Mutating a nanobody against a bacterial nucleotide N-hydrolase

The target was a bacterial putative 2'-deoxynucleoside 5'-phosphate N-hydrolase 1.

Target sequence: MKIYFCGSIAGGRKFVDSYKQIVDHLKQAGHEVLSEHIVKDDIFEWEKKFSPEEIYTRDVEMLDEAEAVIAEVSNPSLGVGYEICYAEKRGVPVLCLYQEGLFVSRMITGNTAENVRIETYRDIDELKKLVDQFLDYKEW

Starting nanobody, numbered sequentially along the chain: QVQLVESGGGLVQAGGSLRLSCAASGFTGRLYYTAWYRQAPGKEREWVAAISGSGRFIKYADSVKGRFTISRDNAKNTVYLQMNSLKPEDTAVYYCYVLSGLDYWGQGTQVTVSA

Folding the sequences together gives this model.
């Protein structure tokens, strides 16, 4: 399955270990992660080679081909919020994940779209289970 | 298992033309961003031109605008750089760069423009 993963870059890298765990888990299950570059340790330096227009076009073309979107929203990010809305309006399955106990914008947690699922996790094992449950759901 | 193979480099006189090709194989997904970079001896690698996966977005470095044309053939997973009105300062190793999940670089092809 072609999956677009969303995680914070400019909003902070505090949860990058969760991003890596999700991406690795998806790859081990045989999925194609379109946005795998998001987990690079040098992501800020790496992205300097791209203009803003190049980043936008590249990422939107990936989103247009995604069969599902998984977003880790524990850190606030304008880019992640944009990508979630884009995927929602395309009608593809969207999973939004955040660490239990954190405040996340109600524009995310209050989303009532039928193709958007919002879940909290306490640890990595629960995170992986939620990803598997989301991807195994056949009624999308 | 993924491969990028550049070709079309060589020696040419100023004012001449060359066409570079970058053939991509072993990729399971679309090439969402493809670019040409170049590196002259003793200089840093510099961006030259880029094309998006759909071809909707194309951009050139100011130093090559009007002389170079990037294009792609999606059926062949191949990206081209048509280089016209070549100048000695275009002398460099030209690298294909591809983003498809992770990024990948080709080994490079030498372009030499003699005065």
């Amino acid at each position: 399955m072609k999956i677009y993963f969303c995680g914070s870059i400019a909003g902070g890298r505090k949860f990058v270990d969760s991003y890596k765990q999700i991406v690795d888990h998806l790859k081990q299950a045989g999925h194609e992660v379109l946005s795998e570059h998001i987990v690079k340790d040098d992501i800020f330096e790496w992205e300097k080679k791209f203009s803003p227009e190049e980043i936008y076009t590249r990422d939107v073309e990936m989103l247009d081909e995604a069969e599902a979107v998984i977003a880790e929203v524990s850190n606030p990010s304008l880019g992640v919020g944009y990508e979630i809305c884009y995927a929602e309006k395309r009608g593809v399955p969207v999973l939004c994940l955040y660490q239990e106990g954190l405040f996340v914008s109600r524009m995310i947690t209050g989303n009532t779209a039928e193709n958007v699922r919002i879940e909290t996790y306490r640890d990595i094992d629960e995170l992986k289970k939620l990803v598997d449950q989301f991807l195994d759901y056949k009624e999308w | 298992q993924v491969q990028l193979v550049e070709s079309g480099g060589g020696l040419v006189q100023a004012g001449g033309s060359l066409r570079l090709s970058c053939a991509a194989s072993g990729f399971t997904g679309r090439l969402y961003y493809t670019a040409w970079y170049r590196q002259a001896p003793g200089k840093e690698r510099e961006w030259v031109a880029a094309i998006s996966g759909s071809g909707r977005f194309i951009k050139y470095a100011d130093s090559v605008k009007g002389r170079f044309t990037i294009s792609r053939d999606n059926a062949k997973n191949t990206v081209y750089l048509q280089m016209n009105s070549l100048k000695p300062e275009d002398t460099a190793v030209y690298y294909c760069y591809v983003l498809s999940g992770l990024d990948y670089w080709g080994q490079g092809t030498q372009v030499t423009v003699s005065a």

All complex structures were predicted, and effects on binding were computed from them rather than measured.

The first candidate was G101R/D103Y, both in the binder's CDR3. G101 had made a backbone hydrogen bond with target H37, and D103 had hydrogen-bonded to and rested against target W46. The pair was predicted to render the binder more potent, and it became the parent. R101 formed salt bridges with target E32 and E36, while Y103 lay against target W46, K49 and F50. The pose shifted, rearranging the contacts of CDR1 and CDR2. A positive charge near acidic residues and a ring on an aromatic patch both made chemical sense, but their contributions were not separated.

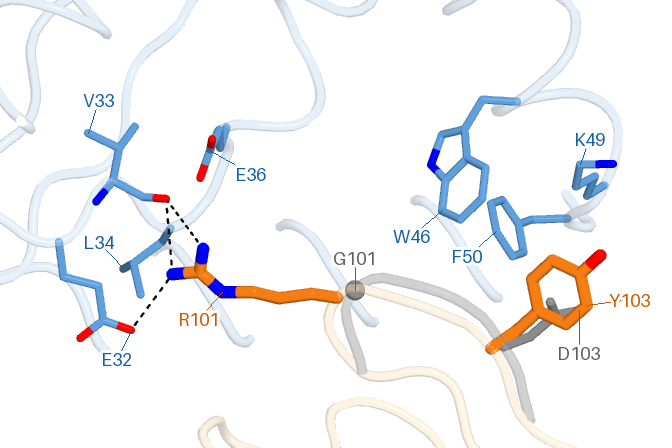
G101R/D103Y near target E32, E36, W46, K49 and F50, with the old binder laid onto the new pose, old side chains in gray, new ones in orange and target residues in blue. These views use one predicted model apiece and draw its polar contacts as dashes; some don't hold up in repeat predictions, and the text doesn't count them.

Y32N changed a CDR1 tyrosine that had lain against target R58, E61 and M62 and hydrogen-bonded to E65. For this variant, the predicted strength of binding shrank sharply, and the parent was kept. No reliable pose emerged. Asparagine can form hydrogen bonds, but it probably lacked the reach and surface to cover this stretch of helix.

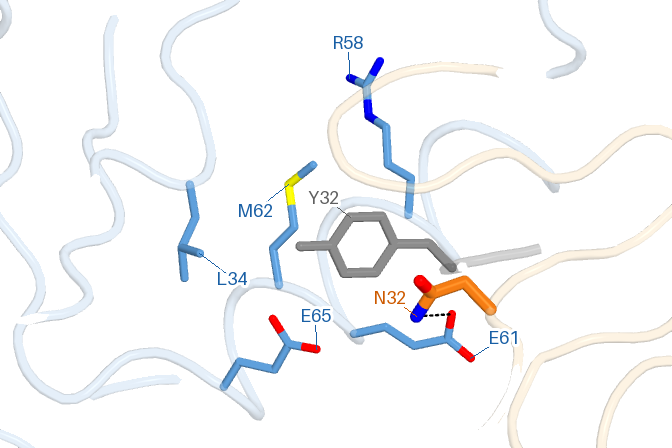
Y32N with target R58, E61, M62 and E65.

L99F replaced a CDR3 leucine that had sat against target F50, E54 and R58. Following this mutation, the modelled complex showed impaired binding, so it was dropped. F99 met target H37, R58 and M62 in a shifted pose, and several contacts gained with the first candidate disappeared. The larger ring seemed to fit less well than leucine.

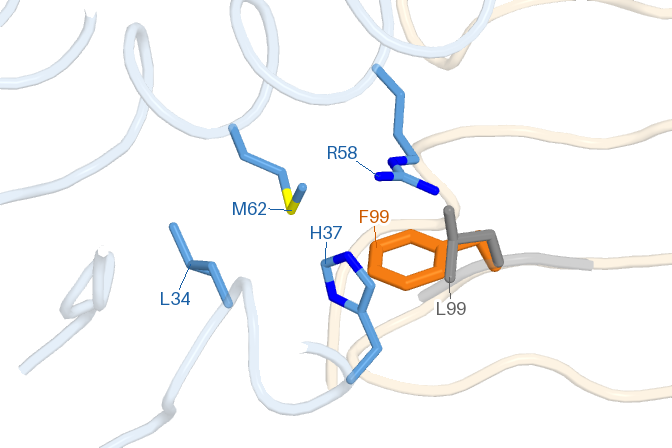
L99F with target H37, R58 and M62, the old binder laid onto the new pose.

F57Y added a hydroxyl to a CDR2 ring that had touched target E53 and T57. Carrying it, the predicted complex appeared about as stable as the parent, which stayed in place. Y57 kept only the T57 contact, and the hydroxyl apparently added nothing useful.

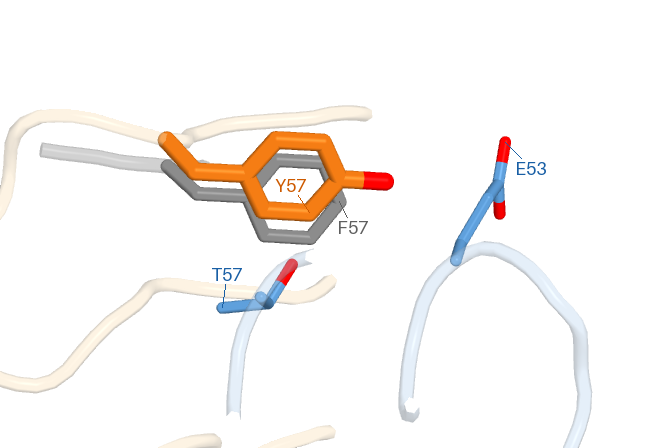
F57Y beside target E53 and T57.

L99Y/Y103T altered two CDR3 residues, the leucine on target F50, E54 and R58 and the tyrosine on target W46, K49 and F50. The pair was predicted to make the binder far less potent and was discarded. Y99 reached target W46, F50, R58 and M62 but left E54. T103 retained W46 and F50 without K49, and binder L102 lost W46. Crowding at 99 or reduced coverage at 103 could each have been responsible.

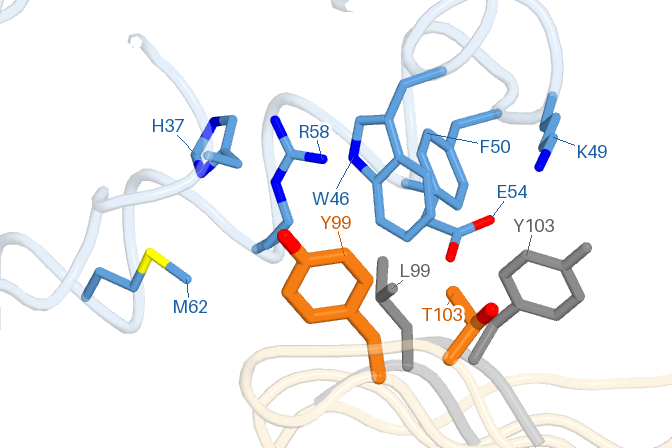
L99Y/Y103T among target W46, K49, F50, R58 and M62.

Y32W/Y33R replaced adjacent CDR1 tyrosines. Y32 had contacted target R58, E61, M62 and E65, and Y33 had rested on target E54 and T57. For this variant, computed binding weakened greatly, and the parent remained. The binder could not be placed with confidence. Tryptophan may have been too bulky, or arginine a poor substitute for a flat ring despite the nearby acids.

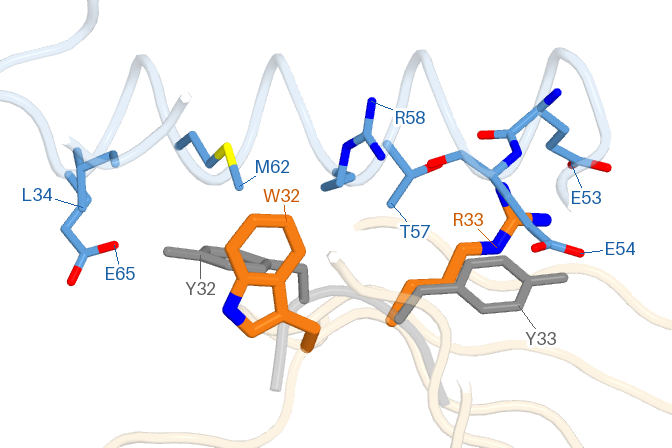
Y32W/Y33R laid onto the parent's pose, with target E54, T57, R58, M62 and E65.

S52R changed a CDR2 serine that had sat against target E61 and hydrogen-bonded to it. Following the mutation, predicted binding was severely impaired, and it was not kept. The model gave no dependable pose. Although arginine complements glutamate in charge, the space occupied by serine was probably too tight for it.

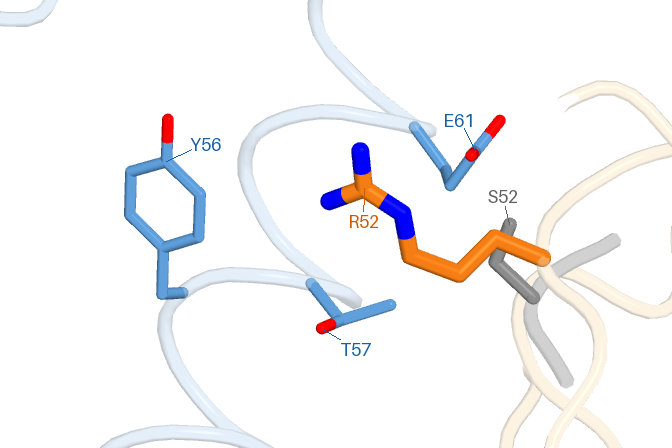
S52R near target Y56, T57 and E61.

F57I/L99F combined a change to the CDR2 ring on target E53 and T57 with a change to the CDR3 leucine on target F50, E54 and R58. Carrying both, the modelled complex appeared less stable than the parent, which was retained. I57 only grazed target T57 and V60, while F99 contacted target F50, E54, I55 and R58. L99F had already been unfavorable alone, making it the likelier cause, even though it kept leucine's partners here.

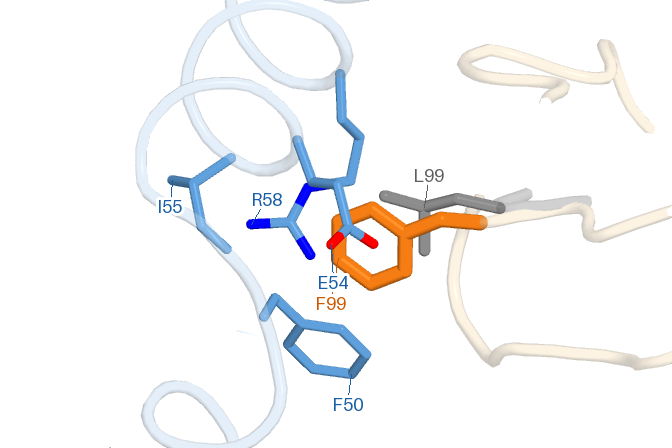
L99F in this candidate, with target F50, E54, I55 and R58.

S52H/F57N replaced the CDR2 serine bonded to target E61 and the phenylalanine on target E53 and T57. The pair was predicted to leave the binder much less potent and was set aside. No trustworthy arrangement was found. Histidine may have crowded position 52, as suspected for arginine, though the polar residue at 57 could also have contributed.

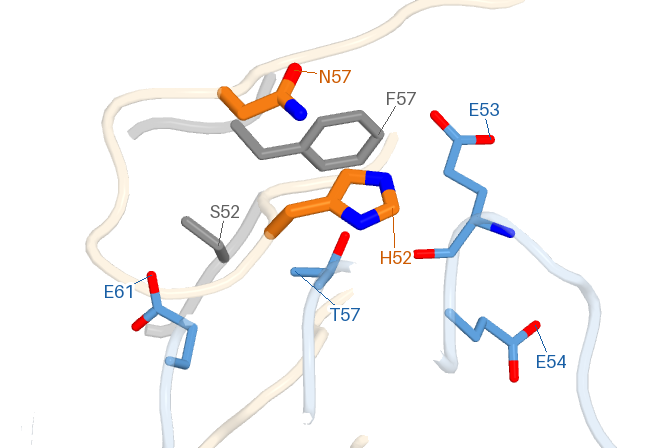
S52H/F57N laid onto the parent's pose, with target E53, E54, T57 and E61.

Y103I exchanged the CDR3 ring that had covered target W46, K49 and F50. For this variant, the expected strength of binding fell steeply, and the parent stood. The pose became uncertain. Hydrophobicity alone was evidently insufficient, and the tyrosine's broad, flat shape probably mattered.

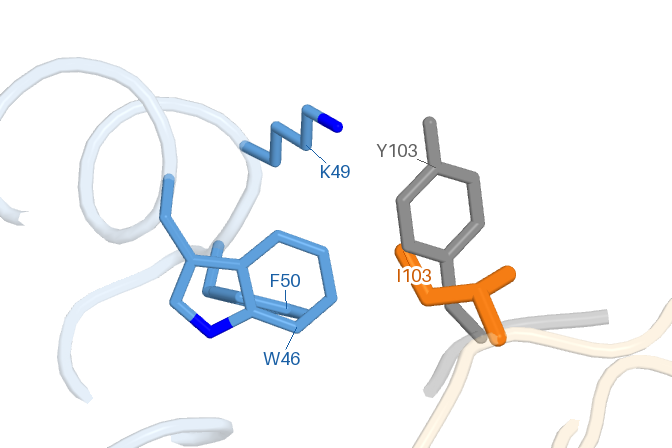
Y103I with target W46, K49 and F50.

S54E/L102D introduced two acids. S54 in CDR2 had hydrogen-bonded to target E61 through both backbone and side chain, and L102 in CDR3 had leaned on target W46. Following these mutations, the complex showed essentially unchanged predicted binding, and the parent was kept. E54 of the binder preserved the backbone bond and lay against target E61, despite their like charges. D102 only brushed target W46. Neither original side chain seemed essential, although opposing effects could have cancelled.

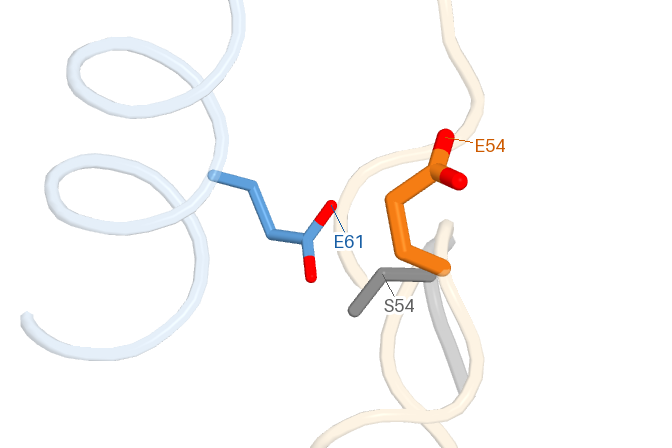
S54E beside target E61.

G53A added a methyl group to a CDR2 glycine that had made slight contact with target E61. Carrying it, the predicted complex appeared more stable, and this candidate became the parent. A53 still touched E61 only lightly, and binder R101 lost its salt bridge to target E36. The contacts did not explain the gain, though alanine may have restrained the loop in a useful shape.

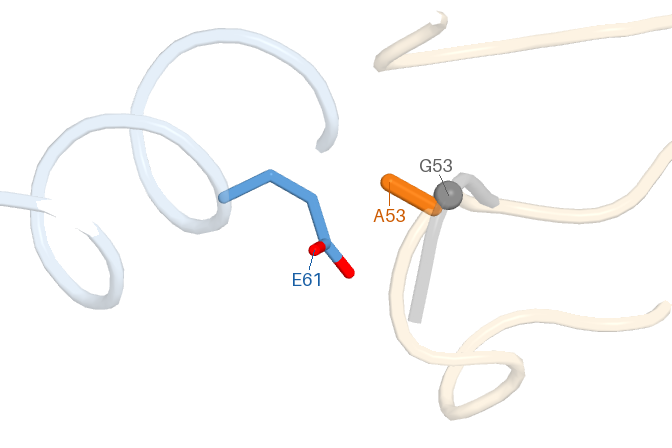
G53A beside target E61.

S52T/Y103D changed the serine bonded to target E61 and returned the tyrosine on target W46, K49 and F50 to its starting identity. The pair was predicted to render the binder far less potent and was dropped. No convincing pose was obtained. Losing the ring was a plausible cause, given Y103I, but threonine's extra methyl might also have crowded position 52.

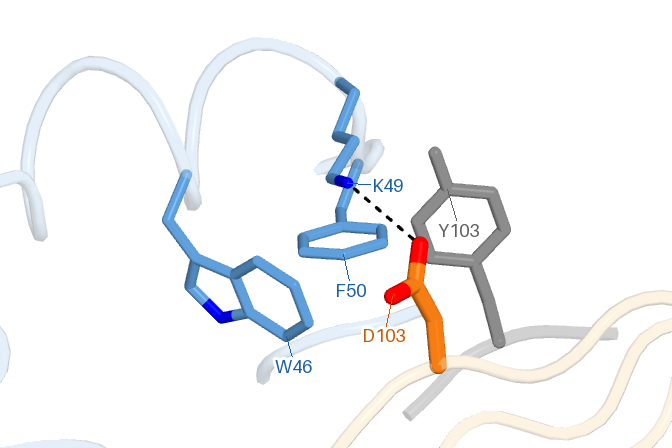
Y103D in this candidate, with target W46, K49 and F50.

Y33H/R56N replaced the CDR1 tyrosine on target E54 and T57 and a CDR2 arginine that had formed a salt bridge with target D64 and a hydrogen bond with target Y86. For this variant, modelled binding shrank greatly, so the parent stayed. Its placement on the target was unresolved. The smaller ring, the lost charge or both may have been to blame.

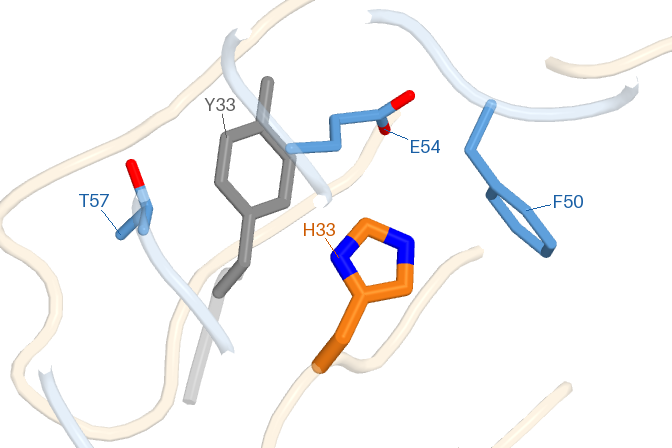
Y33H near target F50, E54 and T57.

Y97I/Y103W altered two CDR3 tyrosines. Y97 had touched and hydrogen-bonded to target E54, while Y103 had covered target W46, K49 and F50. Following the pair, computed binding was badly impaired, and neither mutation was kept. There was no credible pose to inspect. Isoleucine could not supply the side-chain hydrogen bond, and tryptophan may have been oversized, but neither was tested alone.

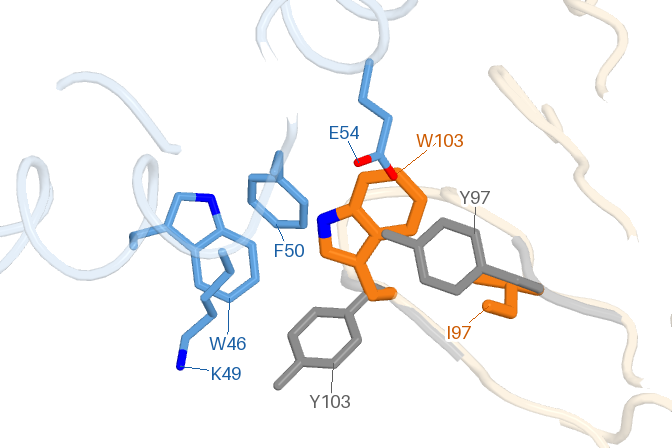
Y97I/Y103W laid onto the parent's pose, with target W46, K49, F50 and E54.

Y97P/Y103K changed the same tyrosines, one bonded to target E54 and the other on the patch around target W46. Carrying these mutations, the predicted complex appeared far less stable, and the parent was retained. The model did not settle on a pose. Proline could have distorted the backbone at the base of CDR3, while lysine removed a ring and may have been repelled by target K49.

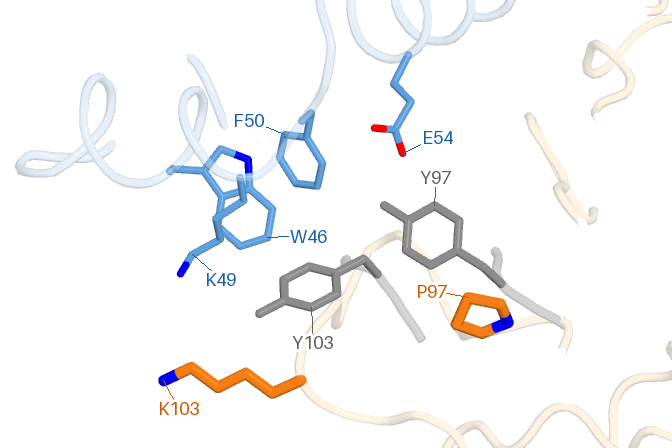
Y97P/Y103K laid onto the parent's pose, with target W46, K49, F50 and E54.

F57I/L102N replaced the CDR2 phenylalanine, which by then rested only on target T57, and the CDR3 leucine on target W46. The pair was predicted to make the binder more potent, and it became the parent. I57 kept the T57 contact, whereas N102 only skimmed target W46. These contacts offered no clear explanation, and neither mutation could be credited alone. The result did support L99F as the liability in F57I/L99F.

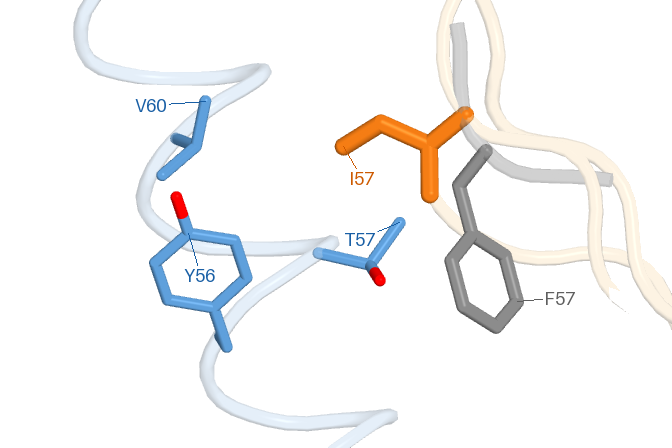
F57I with target Y56, T57 and V60.

The best design overall carried G53A/F57I/G101R/L102N/D103Y. It had a confidently modelled interface and was predicted to bind far better than the starting nanobody.

Final sequence: QVQLVESGGGLVQAGGSLRLSCAASGFTGRLYYTAWYRQAPGKEREWVAAISASGRIIKYADSVKGRFTISRDNAKNTVYLQMNSLKPEDTAVYYCYVLSRNYYWGQGTQVTVSA

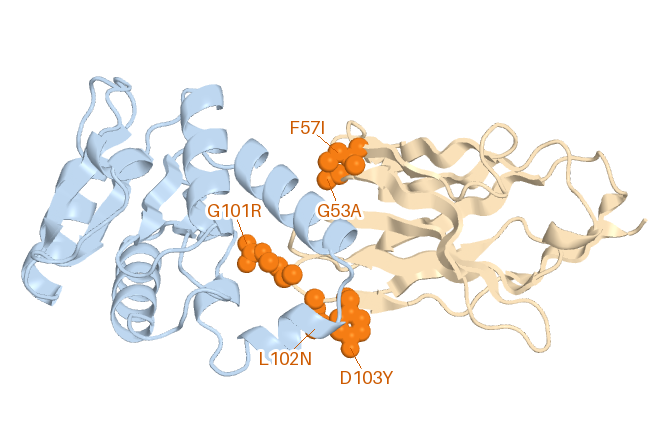
The whole final complex, with the target in pale blue, the binder in pale orange and side chains differing from the start as orange spheres.

Taken together, the predictions favored a binder that laid tyrosines against the target's helical surface and met its acids with hydrogen bonds and positive charges. Binder Y32 covered target R58, E61 and M62 and bonded to E65, and binder Y103 covered target W46, K49 and F50. Single replacements of either were very costly. Binder Y33 and Y97, both on target E54, also looked worth keeping, although they were changed only in pairs. At binder position 99, leucine suited the surface formed by target F50, E54 and R58 better than an aromatic ring.

Around target E61, the predictions favored a small hydrogen-bonding serine at binder position 52 and alanine at 53. Binder arginines supplied salt bridges in the final model: R30 to target E65, R56 to target E61 and D64, and R101 to target E32. Binder positions 54, 57 and 102 were more permissive, with isoleucine at 57 and asparagine at 102 favored together. The changes to avoid were enlarging binder position 52, putting a ring at 99, and giving up the tyrosines at 32 or 103.